# Designing a minibinder against a DUF4166 protein

How does a small helical protein grip a site made mostly of loops? On this DUF4166 domain-containing protein from Actinomycetes, the site mixes greasy side chains with exposed backbone and positive charges. A binder has to cover the nonpolar surface without stranding polar groups away from water.

Target sequence: MTPVFMQALGSDFDRLHPNLAWRYSIDSTSGVALNGHGMYESVYINSALTPPVIRYYGNRAAMPARTSRMVPFTEEHYCYRDELGRECLAMLRTFEYSNGTKKLNSVKVPASSGIVDFFGDGPELLYPVELSVNSRGDLLMESGPLRWLGKGPKLGMRGLFGAQMRYMEGWDEKNDRFRCDATVRNPVIGEILHFRGWFTTADRLCTLQDIPDEAWTENLIDRES

Starting binder, 86 residues: SEEEIRELAREFREYGLEAFAEHPDWDGDEEFRDVYVGIVAGAQRLFAKQGKKIDFDRLKAAKDAPNFQAHVERVSEVLAEAARQQ

All structures and outcomes here are computed, not measured. Each round mutates the best binder so far, called the incumbent, and is judged against it.

## Round 1: Tyr36Met + Gly42Val

Would dropping Tyr36Met + Gly42Val mean missing a better binder?

Result: No, predicted binding declines.

In the binder's helix 2, Tyr36 rests on target Phe161, while Gly42 grazes target Ala48 and Thr50. The variant has no reliable pose. Valine may crowd a spot where glycine fits, but either mutation could be responsible.

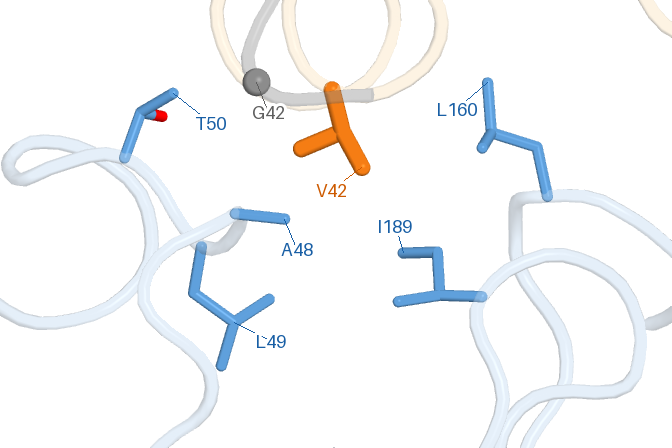
Gly42Val near target Ala48, Thr50 and Leu160, with the old side chain in gray, the new in orange and target residues in blue. Only one of the repeated predictions is pictured each time, with dashes for its possible hydrogen bonds; the discussion ignores those that don't recur across predictions.

## Round 2: Phe32His

Does Phe32His improve binding, or is it a liability?

Result: It is a predicted liability.

Phe32, in helix 2, lies against target Tyr56, Trp148, Leu155 and Phe161. Histidine stays with Tyr56 and Trp148, even hydrogen-bonding to the latter, but loses Leu155 and Phe161. The new bond apparently cannot repay the lost nonpolar packing.

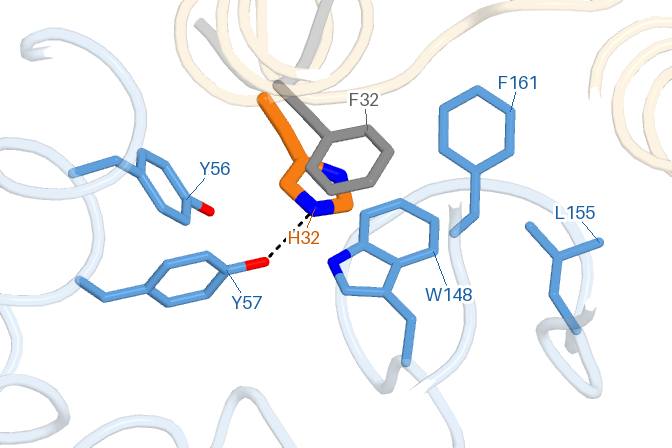
Phe32His among target Tyr56, Trp148, Leu155 and Phe161.

## Round 3: Tyr36Leu

Would you keep the Tyr36Leu variant or drop it?

Result: Keep it; predicted binding improves, and it becomes the incumbent.

Both residues pack against target Phe161, so the contacts alone do not explain the gain. Leucine is smaller and has no hydroxyl to satisfy, which may suit this greasy spot. Round 1 evidently did not mean that tyrosine is essential.

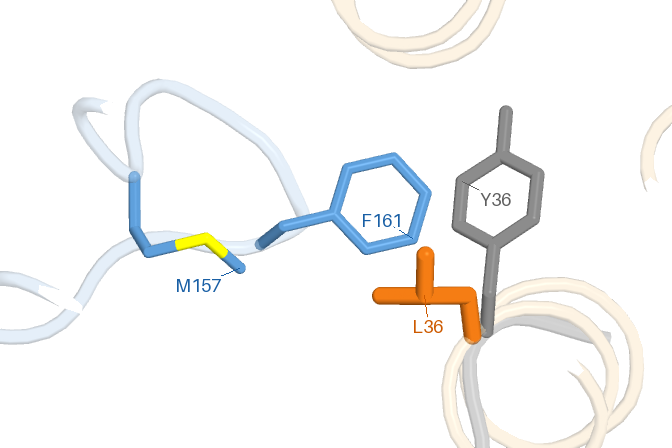
Tyr36Leu beside target Met157 and Phe161.

## Round 4: Ala80His

How does Ala80His compare with the incumbent in affinity?

Result: It matches closely in the prediction and is not adopted.

Ala80, in helix 4, only brushes target Val188, and histidine does little more, skimming Pro187 too. Elsewhere, binder Ile5 gains target Pro51 and binder Val40 gains target Leu160, while binder Phe68 loses target Leu155. These exchanges may cancel.

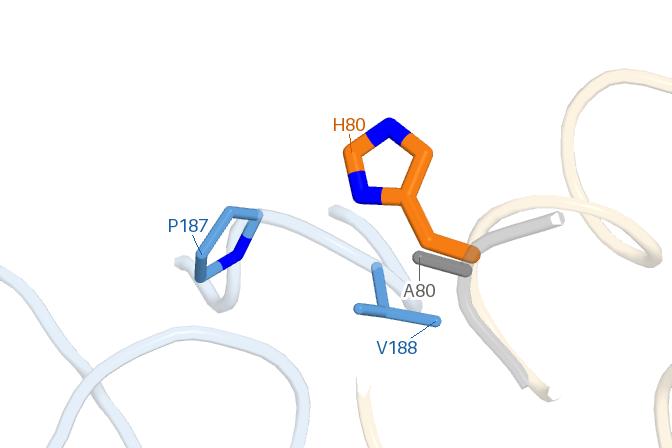
Ala80His near target Pro187 and Val188.

## Round 5: Val75Tyr

If Val75Tyr is set aside, is a better binder lost?

Result: No, modelled binding weakens.

Neither residue holds a steady target contact from this helix 4 position, so the interface offers no direct explanation. The bulky ring might disturb packing between the binder's own helices.

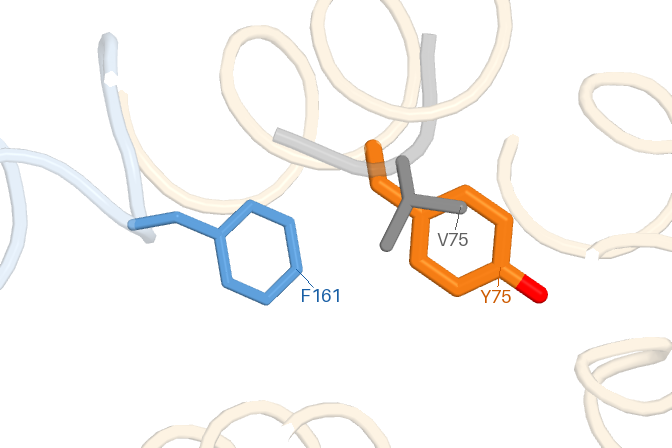
Val75Tyr with target Phe161.

## Round 6: Glu31Arg + Ile39Glu

Is Glu31Arg + Ile39Glu a help or a liability?

Result: It is a severe liability in the prediction.

In helix 2, Glu31 packs on target Tyr56 and forms a salt bridge with target Arg60. Ile39 nestles against target Val53, Leu160 and Phe161. No dependable pose emerges for the variant. Arginine could repel Arg60, and glutamate could bury a charge among nonpolar groups, but this round cannot separate those costs.

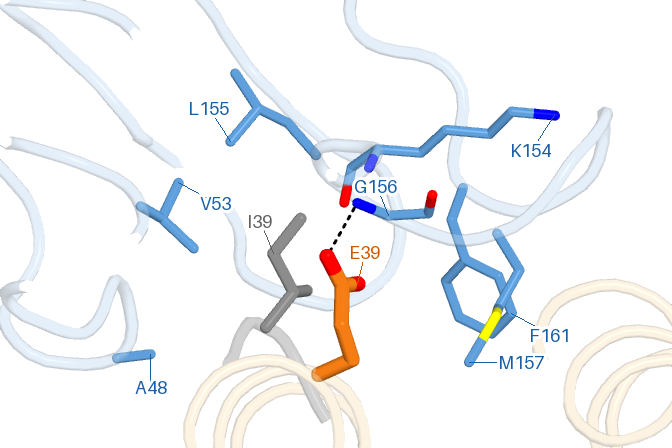
Ile39Glu with target residues including Val53, Leu155 and Phe161.

## Round 7: Asp25Arg

Should the Asp25Arg variant stay or go?

Result: It goes; computed binding suffers.

This binder loop position has no lasting target contact before or after. One possible cause is electrostatic, since the mutation reverses a negative charge near a target loop bearing Lys151 and Lys154. A change in the binder loop's shape is another.

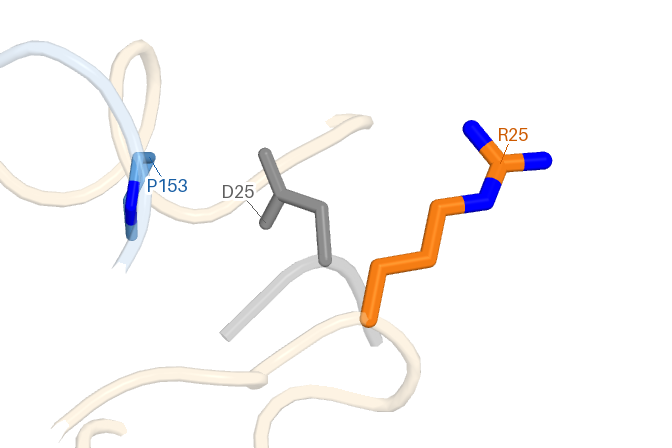
Asp25Arg with target Pro153.

## Round 8: Phe20Leu

Where does Phe20Leu stand against the incumbent in affinity?

Result: It is predicted to be about level, so phenylalanine stays.

Phe20, in helix 1, makes only glancing contact with target Phe161, and leucine makes no steady contact. Meanwhile, binder Asp27 gains a backbone-to-backbone hydrogen bond with target Gly152. In this pose, the ring seems to offer little to lose.

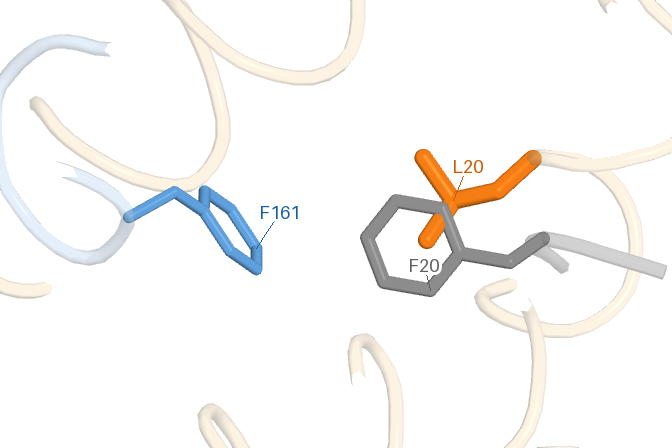
Phe20Leu with target Phe161.

## Round 9: Asp25Glu + Val40Phe

Would discarding Asp25Glu + Val40Phe mean overlooking a better binder?

Result: No, predicted binding falls sharply.

Asp25 has no steady target partner, while Val40, in helix 2, lightly touches target Leu160 and Phe161. The variant cannot be placed with confidence. Crowding by phenylalanine is plausible, but round 7 shows that position 25 is sensitive too.

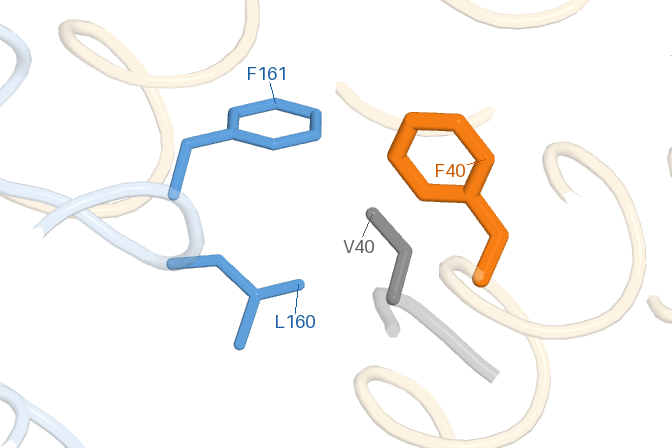
Val40Phe beside target Leu160 and Phe161.

## Round 10: Phe47Tyr + Ala80Arg

Does Phe47Tyr + Ala80Arg strengthen binding or hinder it?

Result: It is predicted to hinder it.

At the far end of helix 2, position 47 grazes target Val188 with either ring. Arg80 packs against Val188 more fully than alanine does, but binder Ser76 loses both its packing and its hydrogen bond with target Leu160. That may be a poor trade, though neither mutation can be singled out.

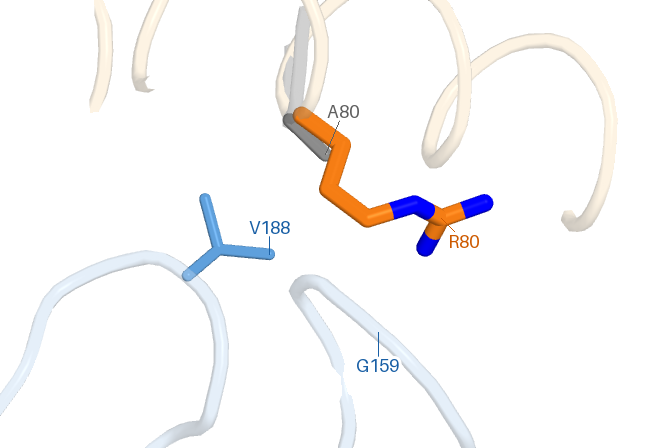
Ala80Arg near target Gly159 and Val188.

## Round 11: Val40Ile

Is Val40Ile one to keep or one to drop?

Result: Either way; predicted binding hardly shifts, and valine remains.

Isoleucine's extra carbon turns a light touch on target Leu160 and Phe161 into real packing. The position seems to tolerate modest growth, but closer contact does not guarantee a gain.

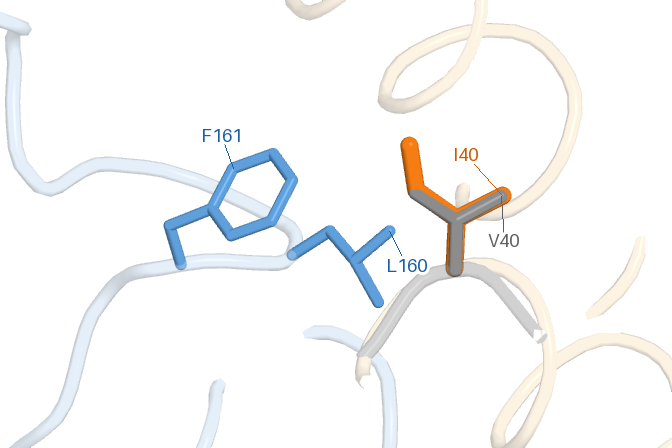
Val40Ile beside target Leu160 and Phe161.

## Round 12: Leu46Phe

How does the affinity of Leu46Phe compare with the incumbent's?

Result: It far outperforms the incumbent in the prediction and replaces it.

Leu46, in helix 2, packs on target Ala48. Phenylalanine keeps that contact and reaches target Asn46 and Ile189, while binder Phe47 also gains Ile189. The broad ring probably bridges target loops that leucine cannot span. The gain comes even though binder Glu73 loses its salt bridge to target Arg158 and binder Ser76 stops packing on target Leu160.

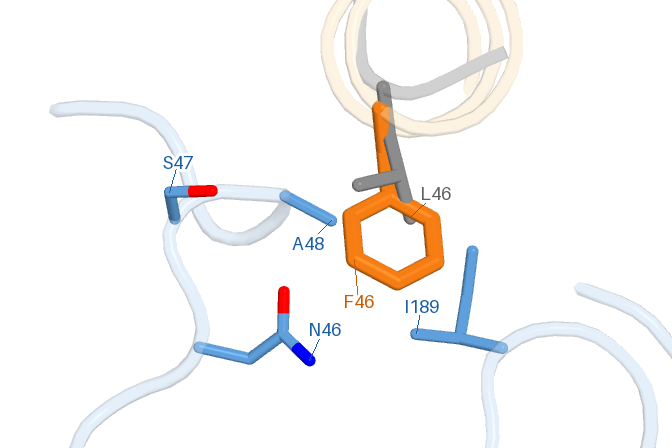
Leu46Phe among target Asn46, Ser47, Ala48 and Ile189.

## Round 13: Ala43Thr

Would leaving out Ala43Thr cost us a better binder?

Result: No, computed binding declines steeply.

Both residues meet target Leu160 from helix 2, but with threonine the whole pose shifts. Binder Leu8 moves onto Leu160, and binder Phe12 and Tyr15 onto target Phe161. Binder Val40 loses Phe161, and binder Phe46 loses target Asn46 and Ala48. Threonine's branched, polar side chain probably does not fit the space alanine occupies.

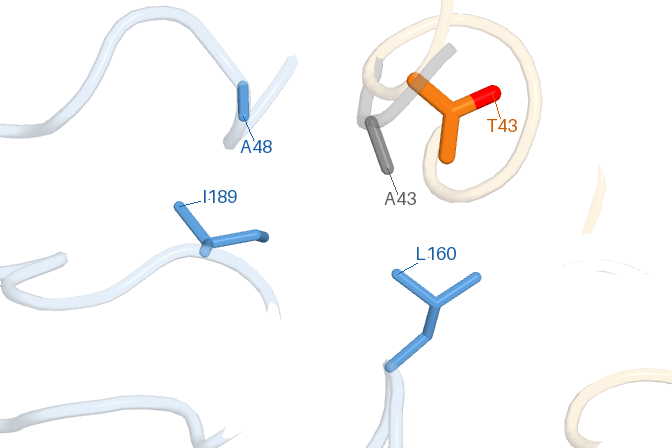
Ala43Thr among target Ala48, Leu160 and Ile189.

## Round 14: Asp27Thr

Is Asp27Thr an improvement or a liability?

Result: Neither; it is neutral in the prediction and is not carried forward.

Asp27, in the binder's loop, skims target Gly152 and Pro153. Threonine hydrogen-bonds to the Gly152 backbone. An exposed hydrogen bond often earns little, because it replaces one with water.

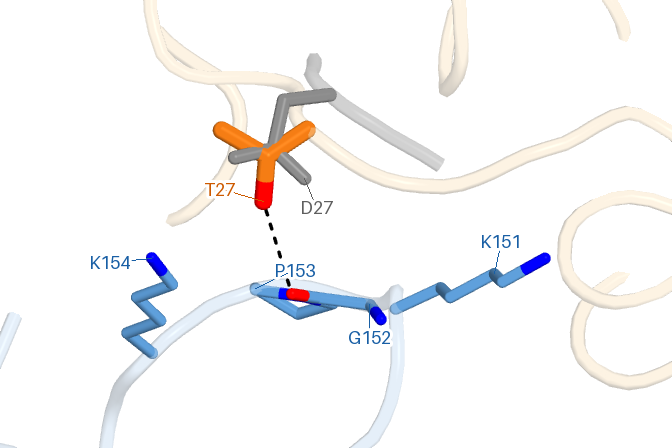
Asp27Thr beside target Lys151, Gly152, Pro153 and Lys154.

## Round 15: Ile39Val

Would you hold on to Ile39Val or let it go?

Result: Either would do; modelled binding is about the same, so isoleucine stays.

Valine preserves the packing on target Leu160 and Phe161, though binder Phe32 loses target Tyr56 and binder Val75 loses a contact it has by now made with Phe161. Nonpolar character may matter more here than exact length.

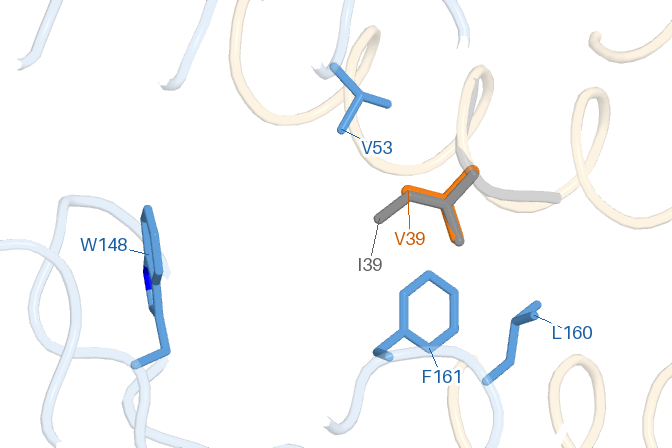
Ile39Val among target Val53, Trp148, Leu160 and Phe161.

## Round 16: Asp27Asn + Ala80Arg

How does Asp27Asn + Ala80Arg measure up to the incumbent?

Result: Its predicted affinity falls short.

Light touches become packing, for Asn27 on target Gly152 and Arg80 on target Val188. Target Ile189 gains binder Ala43 but loses binder Phe47, and binder Val75 leaves target Phe161. Arg80 also features in round 10's decline, which makes it a suspect, but it is not tested alone in either round.

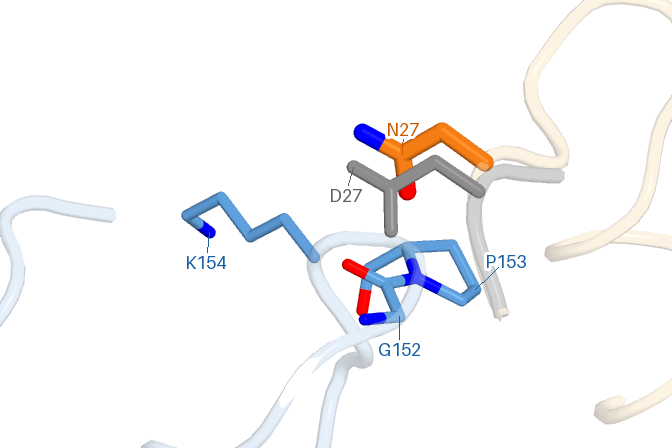
Asp27Asn beside target Gly152, Pro153 and Lys154.

## Round 17: Arg33Ile + Gly38Ala

Would dropping Arg33Ile + Gly38Ala mean missing a better binder?

Result: Yes; it is predicted to bind better and becomes the incumbent.

Both positions lie in helix 2, and 33 has no steady target contact either way. Gly38's backbone hydrogen bond to target Thr50 gives way to Ala38 packing on target Pro52. Binder Phe20 gains target Trp148, Gly152 and Pro153, while binder Trp26 and Phe68 lose Pro153 and binder Val75 loses target Phe161. Alanine may steady the helix, and removing arginine may ease repulsion, so the credit belongs to the pair.

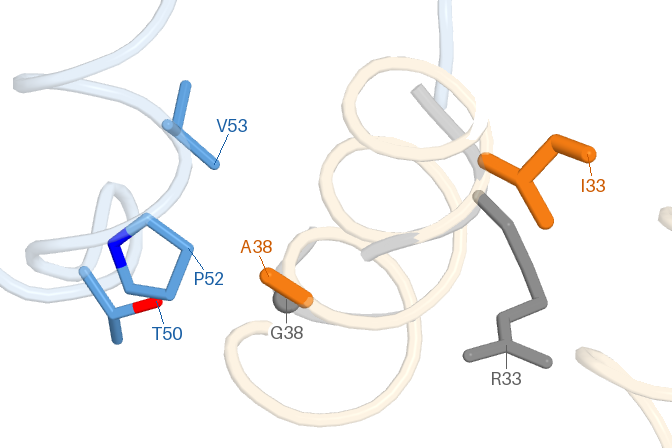
Gly38Ala and Arg33Ile with target Thr50, Pro52 and Val53.

## Round 18: Asp27Tyr

Does Asp27Tyr help binding, or does it harm it?

Result: It is predicted to do great harm.

Asp27 now rests against target Lys151, whereas tyrosine finds no steady partner. Binder Phe20 loses target Trp148 and Gly152, and binder His23 loses Gly152 as well. Since uncharged threonine is tolerated in round 14, on an earlier incumbent, bulk disrupting the loop is a likelier cause than lost charge alone.

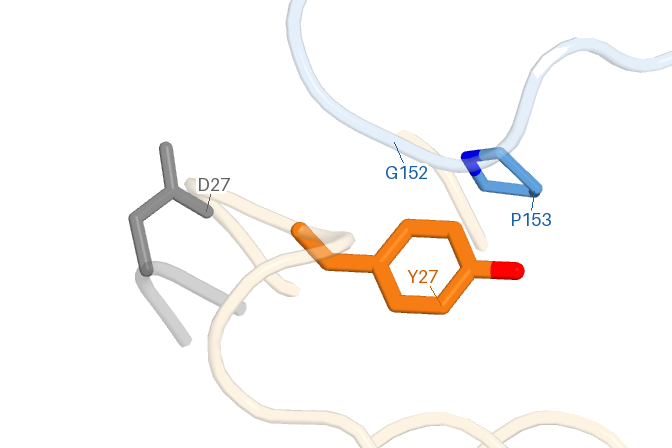
Asp27Tyr near target Gly152 and Pro153, with the old binder laid onto the new pose.

## The final design

The best design comes from round 17 and carries Arg33Ile + Tyr36Leu + Gly38Ala + Leu46Phe. It is predicted to bind far better than the start, with a confidently modelled interface.

Final sequence: SEEEIRELAREFREYGLEAFAEHPDWDGDEEFIDVLVAIVAGAQRFFAKQGKKIDFDRLKAAKDAPNFQAHVERVSEVLAEAARQQ

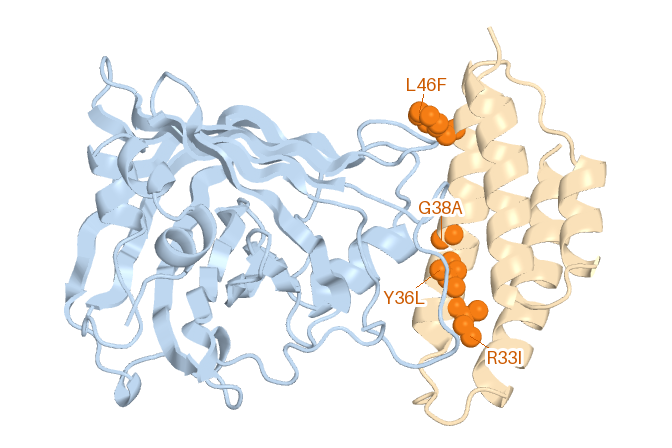
The whole final complex, with the target pale blue, the binder pale orange and side chains that differ from the start as orange spheres.

## What this target wants

The predictions favor a largely nonpolar face on the binder's helix 2. They prefer phenylalanine at 32 against target Tyr56 and Trp148, leucine at 36 against target Phe161, and valine or isoleucine at 39 and 40 near target Leu160 and Phe161. Alanine suits 43, and alanine at 38 is favored together with isoleucine at 33. The largest predicted gain comes from phenylalanine at 46, spanning target Asn46, Ala48 and Ile189.

Around that face, the final model retains polar links from binder Glu31 to target Arg60, binder Glu73 to target Arg158, and binder Ser76 to the target's Leu160 backbone. Binder Phe20 and His23 meet the target loop at Gly152 and Pro153, where a small polar residue suits binder position 27.

The predictions disfavor histidine at 32, threonine at 43, tyrosine at 27 or 75, and arginine at 25. Valine at 42, phenylalanine at 40, glutamate at 39 and arginine at 31 or 80 are suspect, but only from paired mutations.